# Antibody Fv variants against NADH dehydrogenase [ubiquinone] 1 alpha subcomplex subunit 2

Target sequence: MAARALKFPSHLKELRIHLCQKSPASQGVRDFIEKSYVDLKKTNPSTPILIRECSGVNPKVWARFEMGRESSVSLDGLKMDQVSSSINTLVQQR

Starting Fv: VH: EVQLVQSGAEVKKPGSSVKVSCKASGGRFGFSFVSWVRQAPGQGLEWMGVILAIGGDKDYAQKFQGRVTITADESTSTAYMELSSLRSEDTAVYYCARRGLFSEKDGVPYWGQGTLVTVSS VL: NFMLTQPHSVSESPGKTVTISCTRSSGDIEGGYVQWYQQRPGSAPTTVIYRNDERPSGVPDRFSGSIDSSSNSASLTISGLKTEDEADYYCQSQDVDTDVRVFGGGTKLTVL

Folding the sequences together gives this model.
Amino acid sequence: MAARALKFPSHLKELRIHLCQKSPASQGVRDFIEKSYVDLKKTNPSTPILIRECSGVNPKVWARFEMGRESSVSLDGLKMDQVSSSINTLVQQR
Amino acid sequence: EVQLVQSGAEVKKPGSSVKVSCKASGGRFGFSFVSWVRQAPGQGLEWMGVILAIGGDKDYAQKFQGRVTITADESTSTAYMELSSLRSEDTAVYYCARRGLFSEKDGVPYWGQGTLVTVSS
Amino acid sequence: NFMLTQPHSVSESPGKTVTISCTRSSGDIEGGYVQWYQQRPGSAPTTVIYRNDERPSGVPDRFSGSIDSSSNSASLTISGLKTEDEADYYCQSQDVDTDVRVFGGGTKLTVL
């Protein structure tokens, strides 16, 4: 059976993923986007998933919730499965 | 090699809209950013906005917010920019520029040939 | 939101070296990649430098890019100037938090 992509909670307003096109530290993030972004977007069509390319920075994901509240988690050096788990934990915050 | 071919020149009246197309060949269109940039006669380059072709997430320059709509059709590998409520100051050459997300070689920005839009009464 | 400032024009003789500066008004120049575009009269821009200092295939190695954190600027250097290098040159960077793209005002290079 194909796994279903994570459904974001309604209070999540935006997800921003920072990555580097080249660095090994961002390899897991790049793999996650290539494999999972399409399904994630299809499952969550109204939630912006913004991809930001940065020079020399370590990969990170920001979540913006209701009332402008934001949280982030580092994705530095994580493999694709760990990236997925970290995003899941982040977006489930209340 | 990535190539971008834009739709032809247009003459428009004030108050109307224009929609410019940008057809890409080569590379992975879905995982690419397509920017729209314009250049008024004798002026520099002015960024209008960007779209990630797959999924449709976009950002616009504040100046154009509310007047510009950028879209992409992955099935035809084509991005579009529509500018509404045209004024004479919108007379410019409109360019698309594409850069891939993933590969080092696909990271080079490539430009379309430009589309002249003339707004006159 | 920041500005990129370039000199309006520069000129130099064939065979010599020219450097075009691009100074960022706020935030660190290192925070976003810098691209350099060449635009000949009547033509679309083409990329001569991307990601600060990388050359696309087909761009001569006499074109080089650099970043200077202490002056918060980027530079395009063209050595061994040729008359075909006469063009407008634009730097471009981005705000990583908003993905807003910013162009410098452009520099007209004259090769005398």

All structures and binding changes were predicted computationally, not measured.

## G to F at position H:55, N to F at position L:52

Carrying F at H:55 and L:52 (H: and L: mark the sequentially numbered heavy and light chains; target residues are unprefixed), the binder was predicted to bind far worse than the running best, the starting Fv. H:G55 had grazed Y37 and K41, and L:N52 had grazed S55. The mutant could not be placed reliably, so contacts offered no explanation.

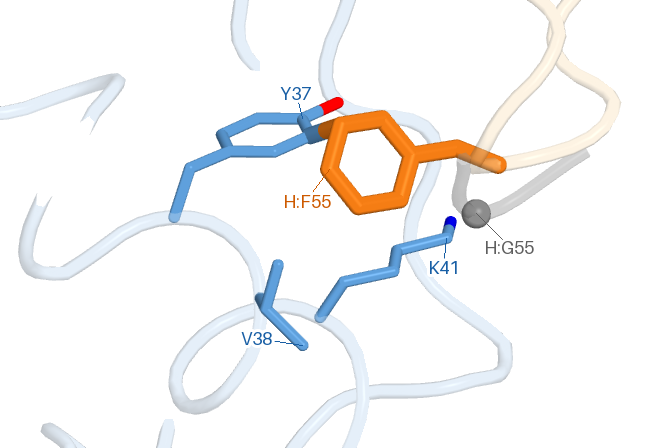
G to F at position H:55 near target Y37, V38 and K41, with the old side chain gray, the new orange and target residues blue. Only one of the repeated predictions is pictured each time, with dashes for its possible hydrogen bonds; the text follows the consensus of the predictions, so the two can differ.

## D to W at position H:59, F to V at position H:102

These mutations reduced modelled target engagement. H:W59 lost the aspartate's salt bridge to R52 and found no stable partner. H:V102 kept the phenylalanine's contacts with R30, I33 and E34 and added a backbone hydrogen bond to E53, while H:F33 left I51. The lost charge pair and the smaller hydrophobe may both have contributed.

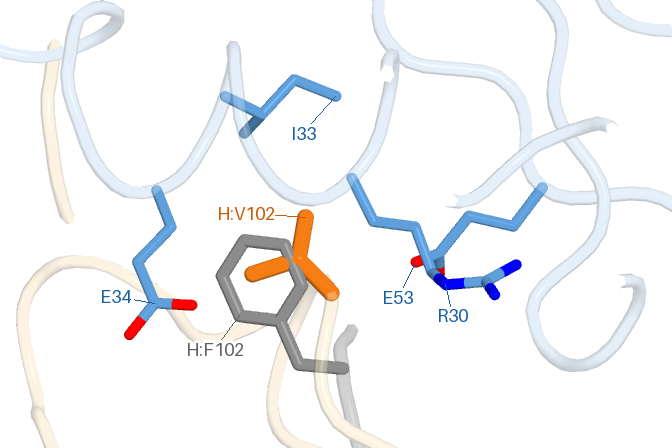
F to V at position H:102, with target R30, I33, E34 and E53.

## G to A at position L:32

For the L:A32 mutant, predicted binding strength grew, making it the running best. Like glycine, alanine only brushed S55, but backbone hydrogen bonds appeared from L:G31 to S55 and from L:D97 to R52. Being less flexible, alanine may have steadied CDR-L1.

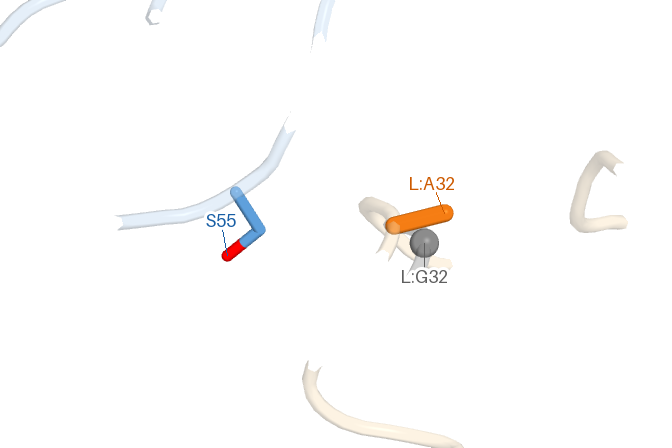
G to A at position L:32, with target S55.

## R to D at position H:99, R to L at position L:51

Computed affinity after these mutations was reduced. H:D99 lost the arginine's salt bridge to E53. L:L51 still touched K22 but lacked the arginine's hydrogen bond and packing with Q21. Those losses probably outweighed any relief of repulsion between L:R51 and K22.

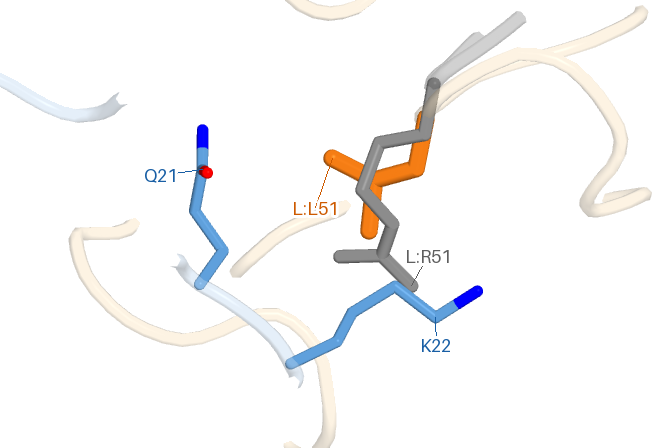
R to L at position L:51, with target Q21 and K22.

## G to A at position H:100, E to L at position L:30

The binder bearing H:A100 and L:L30 outperformed the running best in the prediction and replaced it. Before and after, H:100 had no persistent target contact and L:30 only skimmed S55. H:D57 lost a hydrogen bond to Y37, so the contacts did not explain the gain.

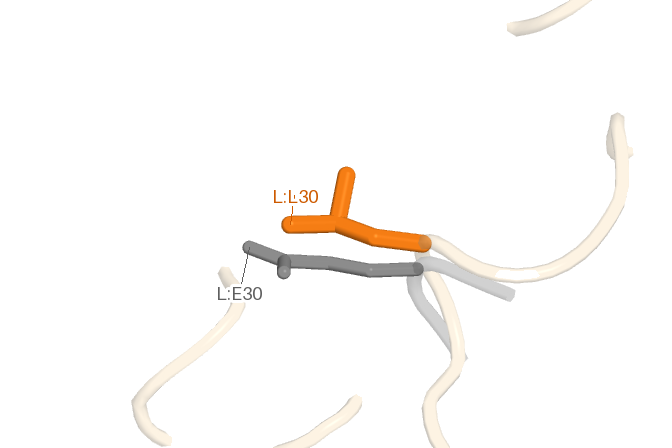
E to L at position L:30, with no target residue close enough to draw.

## G to Y at position H:55

With H:Y55, the mutant was expected to be a poorer binder than the running best. Glycine had hardly met the target, whereas tyrosine lay against V38, K41 and K42. However, L:R51 lost its contacts with Q21 and K22, suggesting that the ring shifted the binder's fit.

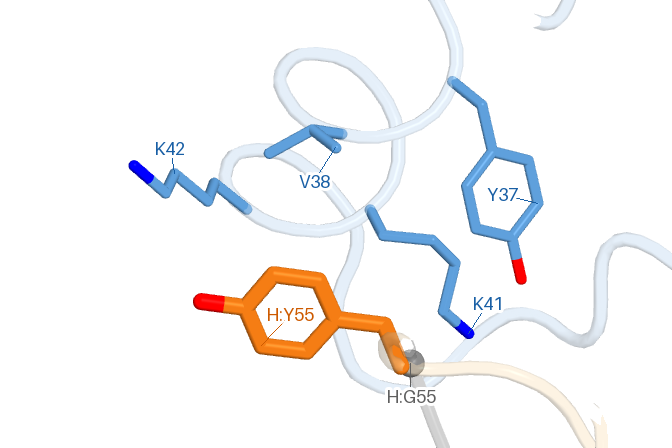
G to Y at position H:55, with target Y37, V38, K41 and K42.

## L to W at position H:101, R to K at position L:51

Carrying H:W101 and L:K51, the binder was predicted to bind worse than the running best. Tryptophan kept leucine's contacts with I51 and E53 and also reached L19 and I33. Lysine preserved the charge but not the hydrogen bond to Q21, and the H:R28 salt bridge to E34 disappeared. Extra packing apparently did not repay the polar losses.

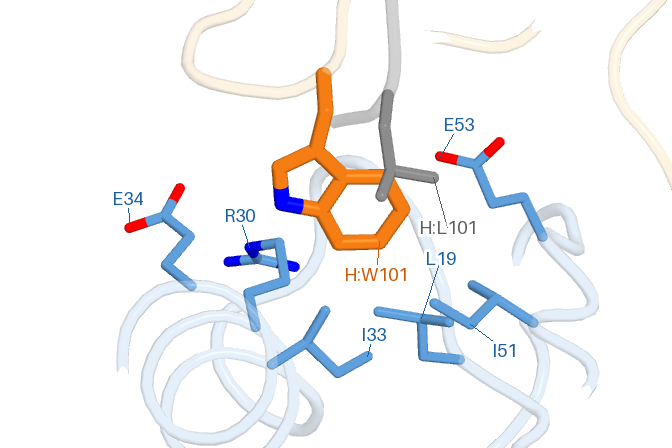
L to W at position H:101, with target L19, I33, I51 and E53.

## V to H at position L:96

Histidine at L:96 sharply reduced modelled target engagement. Valine had rested against C54, which histidine scarcely touched, and L:R51 lost its hydrogen bond to Q21. The larger, more polar ring probably fitted this spot poorly.

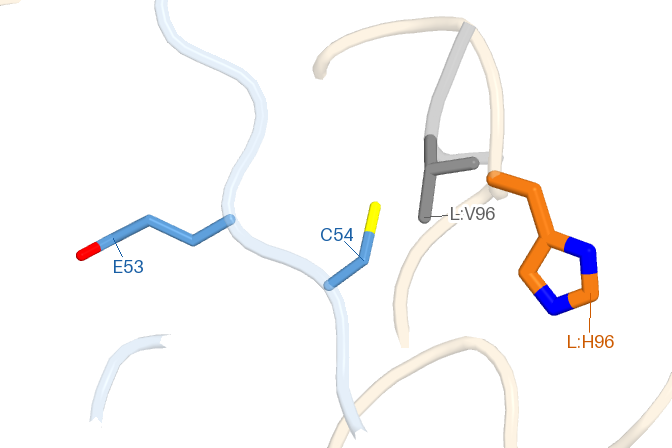
V to H at position L:96, with target E53 and C54.

## D to W at position H:59

For the H:W59 mutant, predicted binding strength shrank. Tryptophan leaned on L50 but gave up the salt bridge to R52. The mutation was thus costly even without H:V102, suggesting that charge pairing mattered more here than hydrophobic surface.

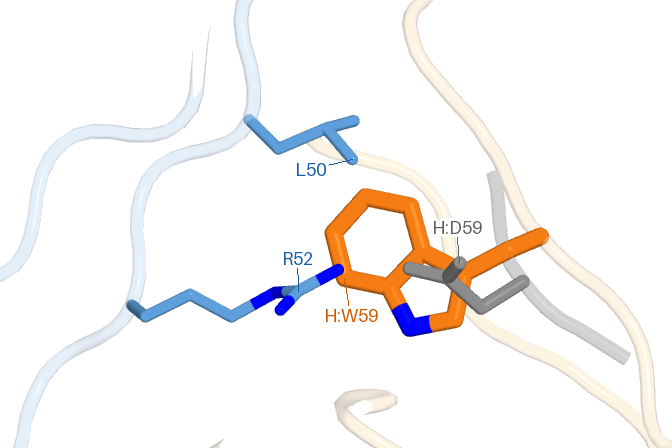
D to W at position H:59, with target L50 and R52.

## F to L at position H:33, Y to H at position L:33

Computed affinity fell after these mutations. H:F33 had packed against I51, whereas leucine only grazed E53. L:H33 kept the tyrosine's S55 contact but traded Q21 for K22, and H:F31 left V38. Either smaller side chain may have covered the surface less well.

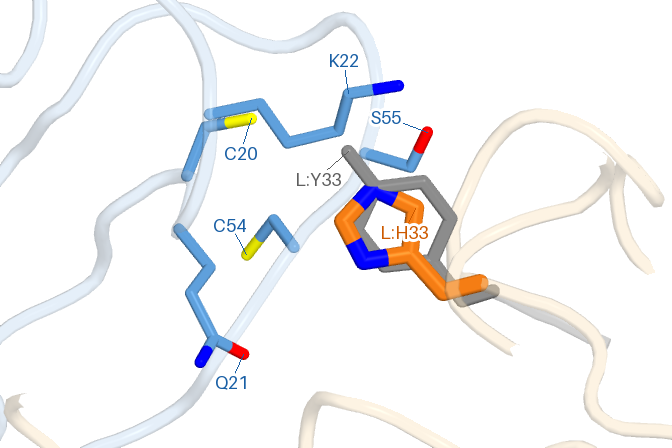
Y to H at position L:33, with target Q21, K22 and S55.

## L to K at position H:101, T to W at position L:98

The binder bearing H:K101 and L:W98 greatly underperformed the running best in the prediction. Lysine abandoned leucine's partners I51 and E53, which H:F102 picked up, and H:R28 lost its salt bridge to E34. L:98 remained marginal to R52. A charge near hydrophobic I51 was plausibly unfavorable, though neither mutation was tested alone.

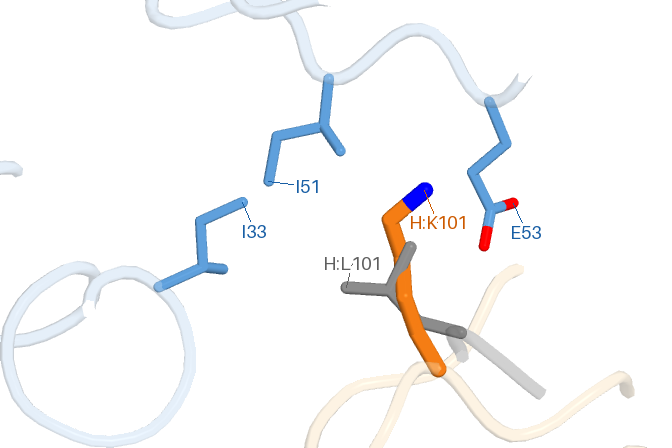
L to K at position H:101, with target I33, I51 and E53.

## I to V at position H:54, D to N at position L:99

With H:V54 and L:N99, the mutant was expected to be a better binder and became the running best. The shorter valine lost V38 but stayed against Y37 and gained a backbone hydrogen bond to it, perhaps by letting the loop settle closer. L:N99 still lay against R52 without the aspartate's salt bridge, and H:L101 lost its packing with I51 and E53. Contacts explained the gain only partly.

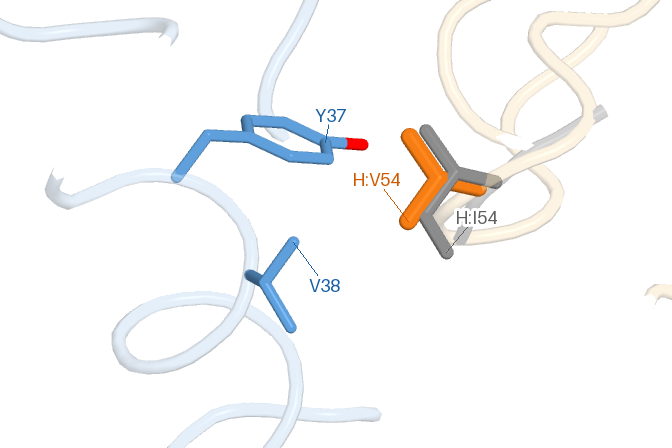
I to V at position H:54, with target Y37 and V38.

## L to V at position H:101, T to P at position L:98

Carrying H:V101 and L:P98, the binder was predicted to bind worse than the running best. Both positions made only glancing contact before and after. Despite gains elsewhere, including an L:D97 salt bridge to R16, hydrogen bonds from L:R51 to Q21 and from L:Q94 to the E53 backbone vanished. Proline or beta-branched valine may have reshaped its loop.

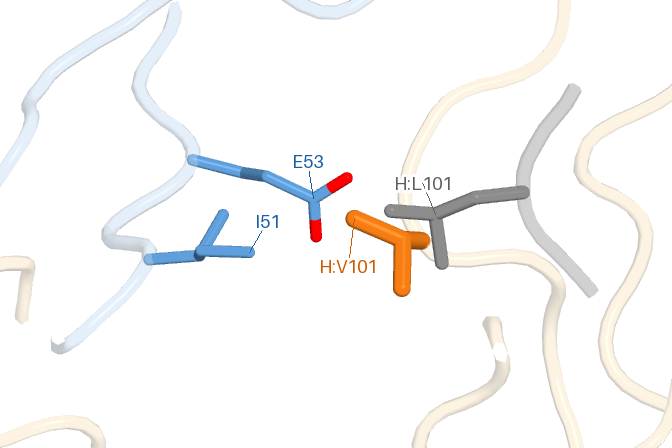
L to V at position H:101, with target I51 and E53.

## F to M at position H:31

Methionine at H:31 reduced modelled target engagement. Phenylalanine had spanned I33, E34, Y37 and V38, while methionine reached only Y37. A broad, rigid ring probably covered this helix face better than a flexible chain.

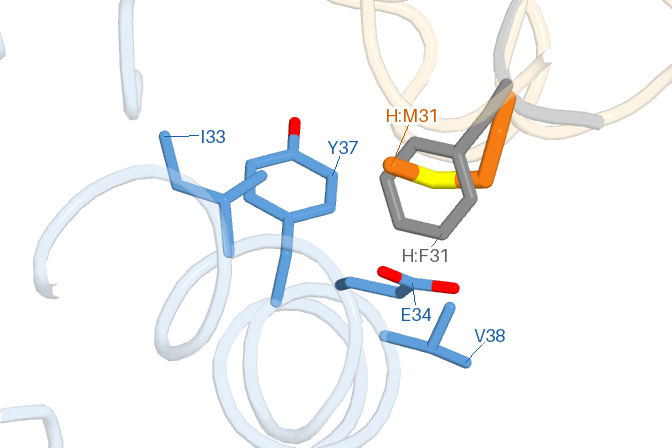
F to M at position H:31, with target I33, E34, Y37 and V38.

## D to V at position H:57, Y to H at position L:33

For this double mutant, predicted binding strength shrank. H:V57 retained L50 but could not reproduce the aspartate's salt bridge to K41 or hydrogen bond to the I49 backbone. L:H33 exchanged C20 for K22, and L:R51 lost its hydrogen bond to Q21. The polar losses were a plausible cause, but the mutations' effects could not be separated.

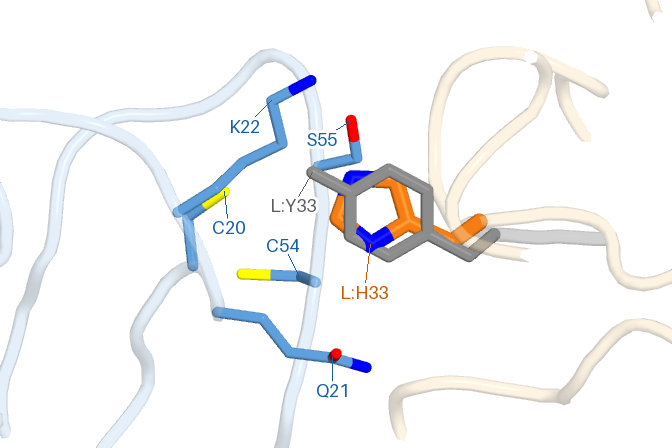
Y to H at position L:33, with target C20, Q21, K22 and S55.

## Overall best design

The best design combined I to V at position H:54, G to A at positions H:100 and L:32, E to L at position L:30, and D to N at position L:99. It was predicted to bind far better than the start, with a confidently modelled interface.

Final Fv: VH: EVQLVQSGAEVKKPGSSVKVSCKASGGRFGFSFVSWVRQAPGQGLEWMGVILAVGGDKDYAQKFQGRVTITADESTSTAYMELSSLRSEDTAVYYCARRALFSEKDGVPYWGQGTLVTVSS VL: NFMLTQPHSVSESPGKTVTISCTRSSGDILGAYVQWYQQRPGSAPTTVIYRNDERPSGVPDRFSGSIDSSSNSASLTISGLKTEDEADYYCQSQDVDTNVRVFGGGTKLTVL

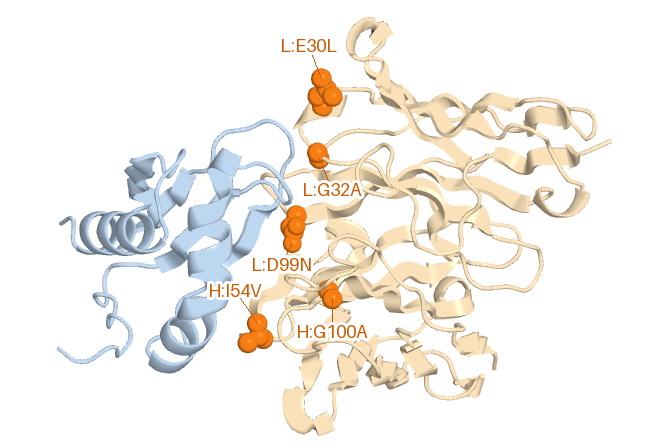
The final complex, with the target pale blue, the binder pale orange and side chains differing from the start as orange spheres.

## What this target wants from a binder

The predictions favored aromatic rings at H:31 and H:102 against the helix spanning R30 to V38, with aliphatic H:L52 and H:V54 beside Y37. They also favored keeping H:F33 over I51, L:Y33 near Q21 and S55, and compact, nonpolar L:V96 against C54.

The preferred polar partners were acids at H:57, H:59 and L:54 for K41, R52 and K22 respectively, and arginines at H:99 for E53 and L:51 for Q21. Alanine was favored over glycine at L:32.

The predictions argued against a bulky ring at H:55, tryptophan at H:59, methionine at H:31 and especially histidine at L:96. Every replacement of H:L101 also fared worse, although, as at several other positions, that evidence came only from paired mutations. Added packing was generally a poor trade for an established hydrogen bond or salt bridge.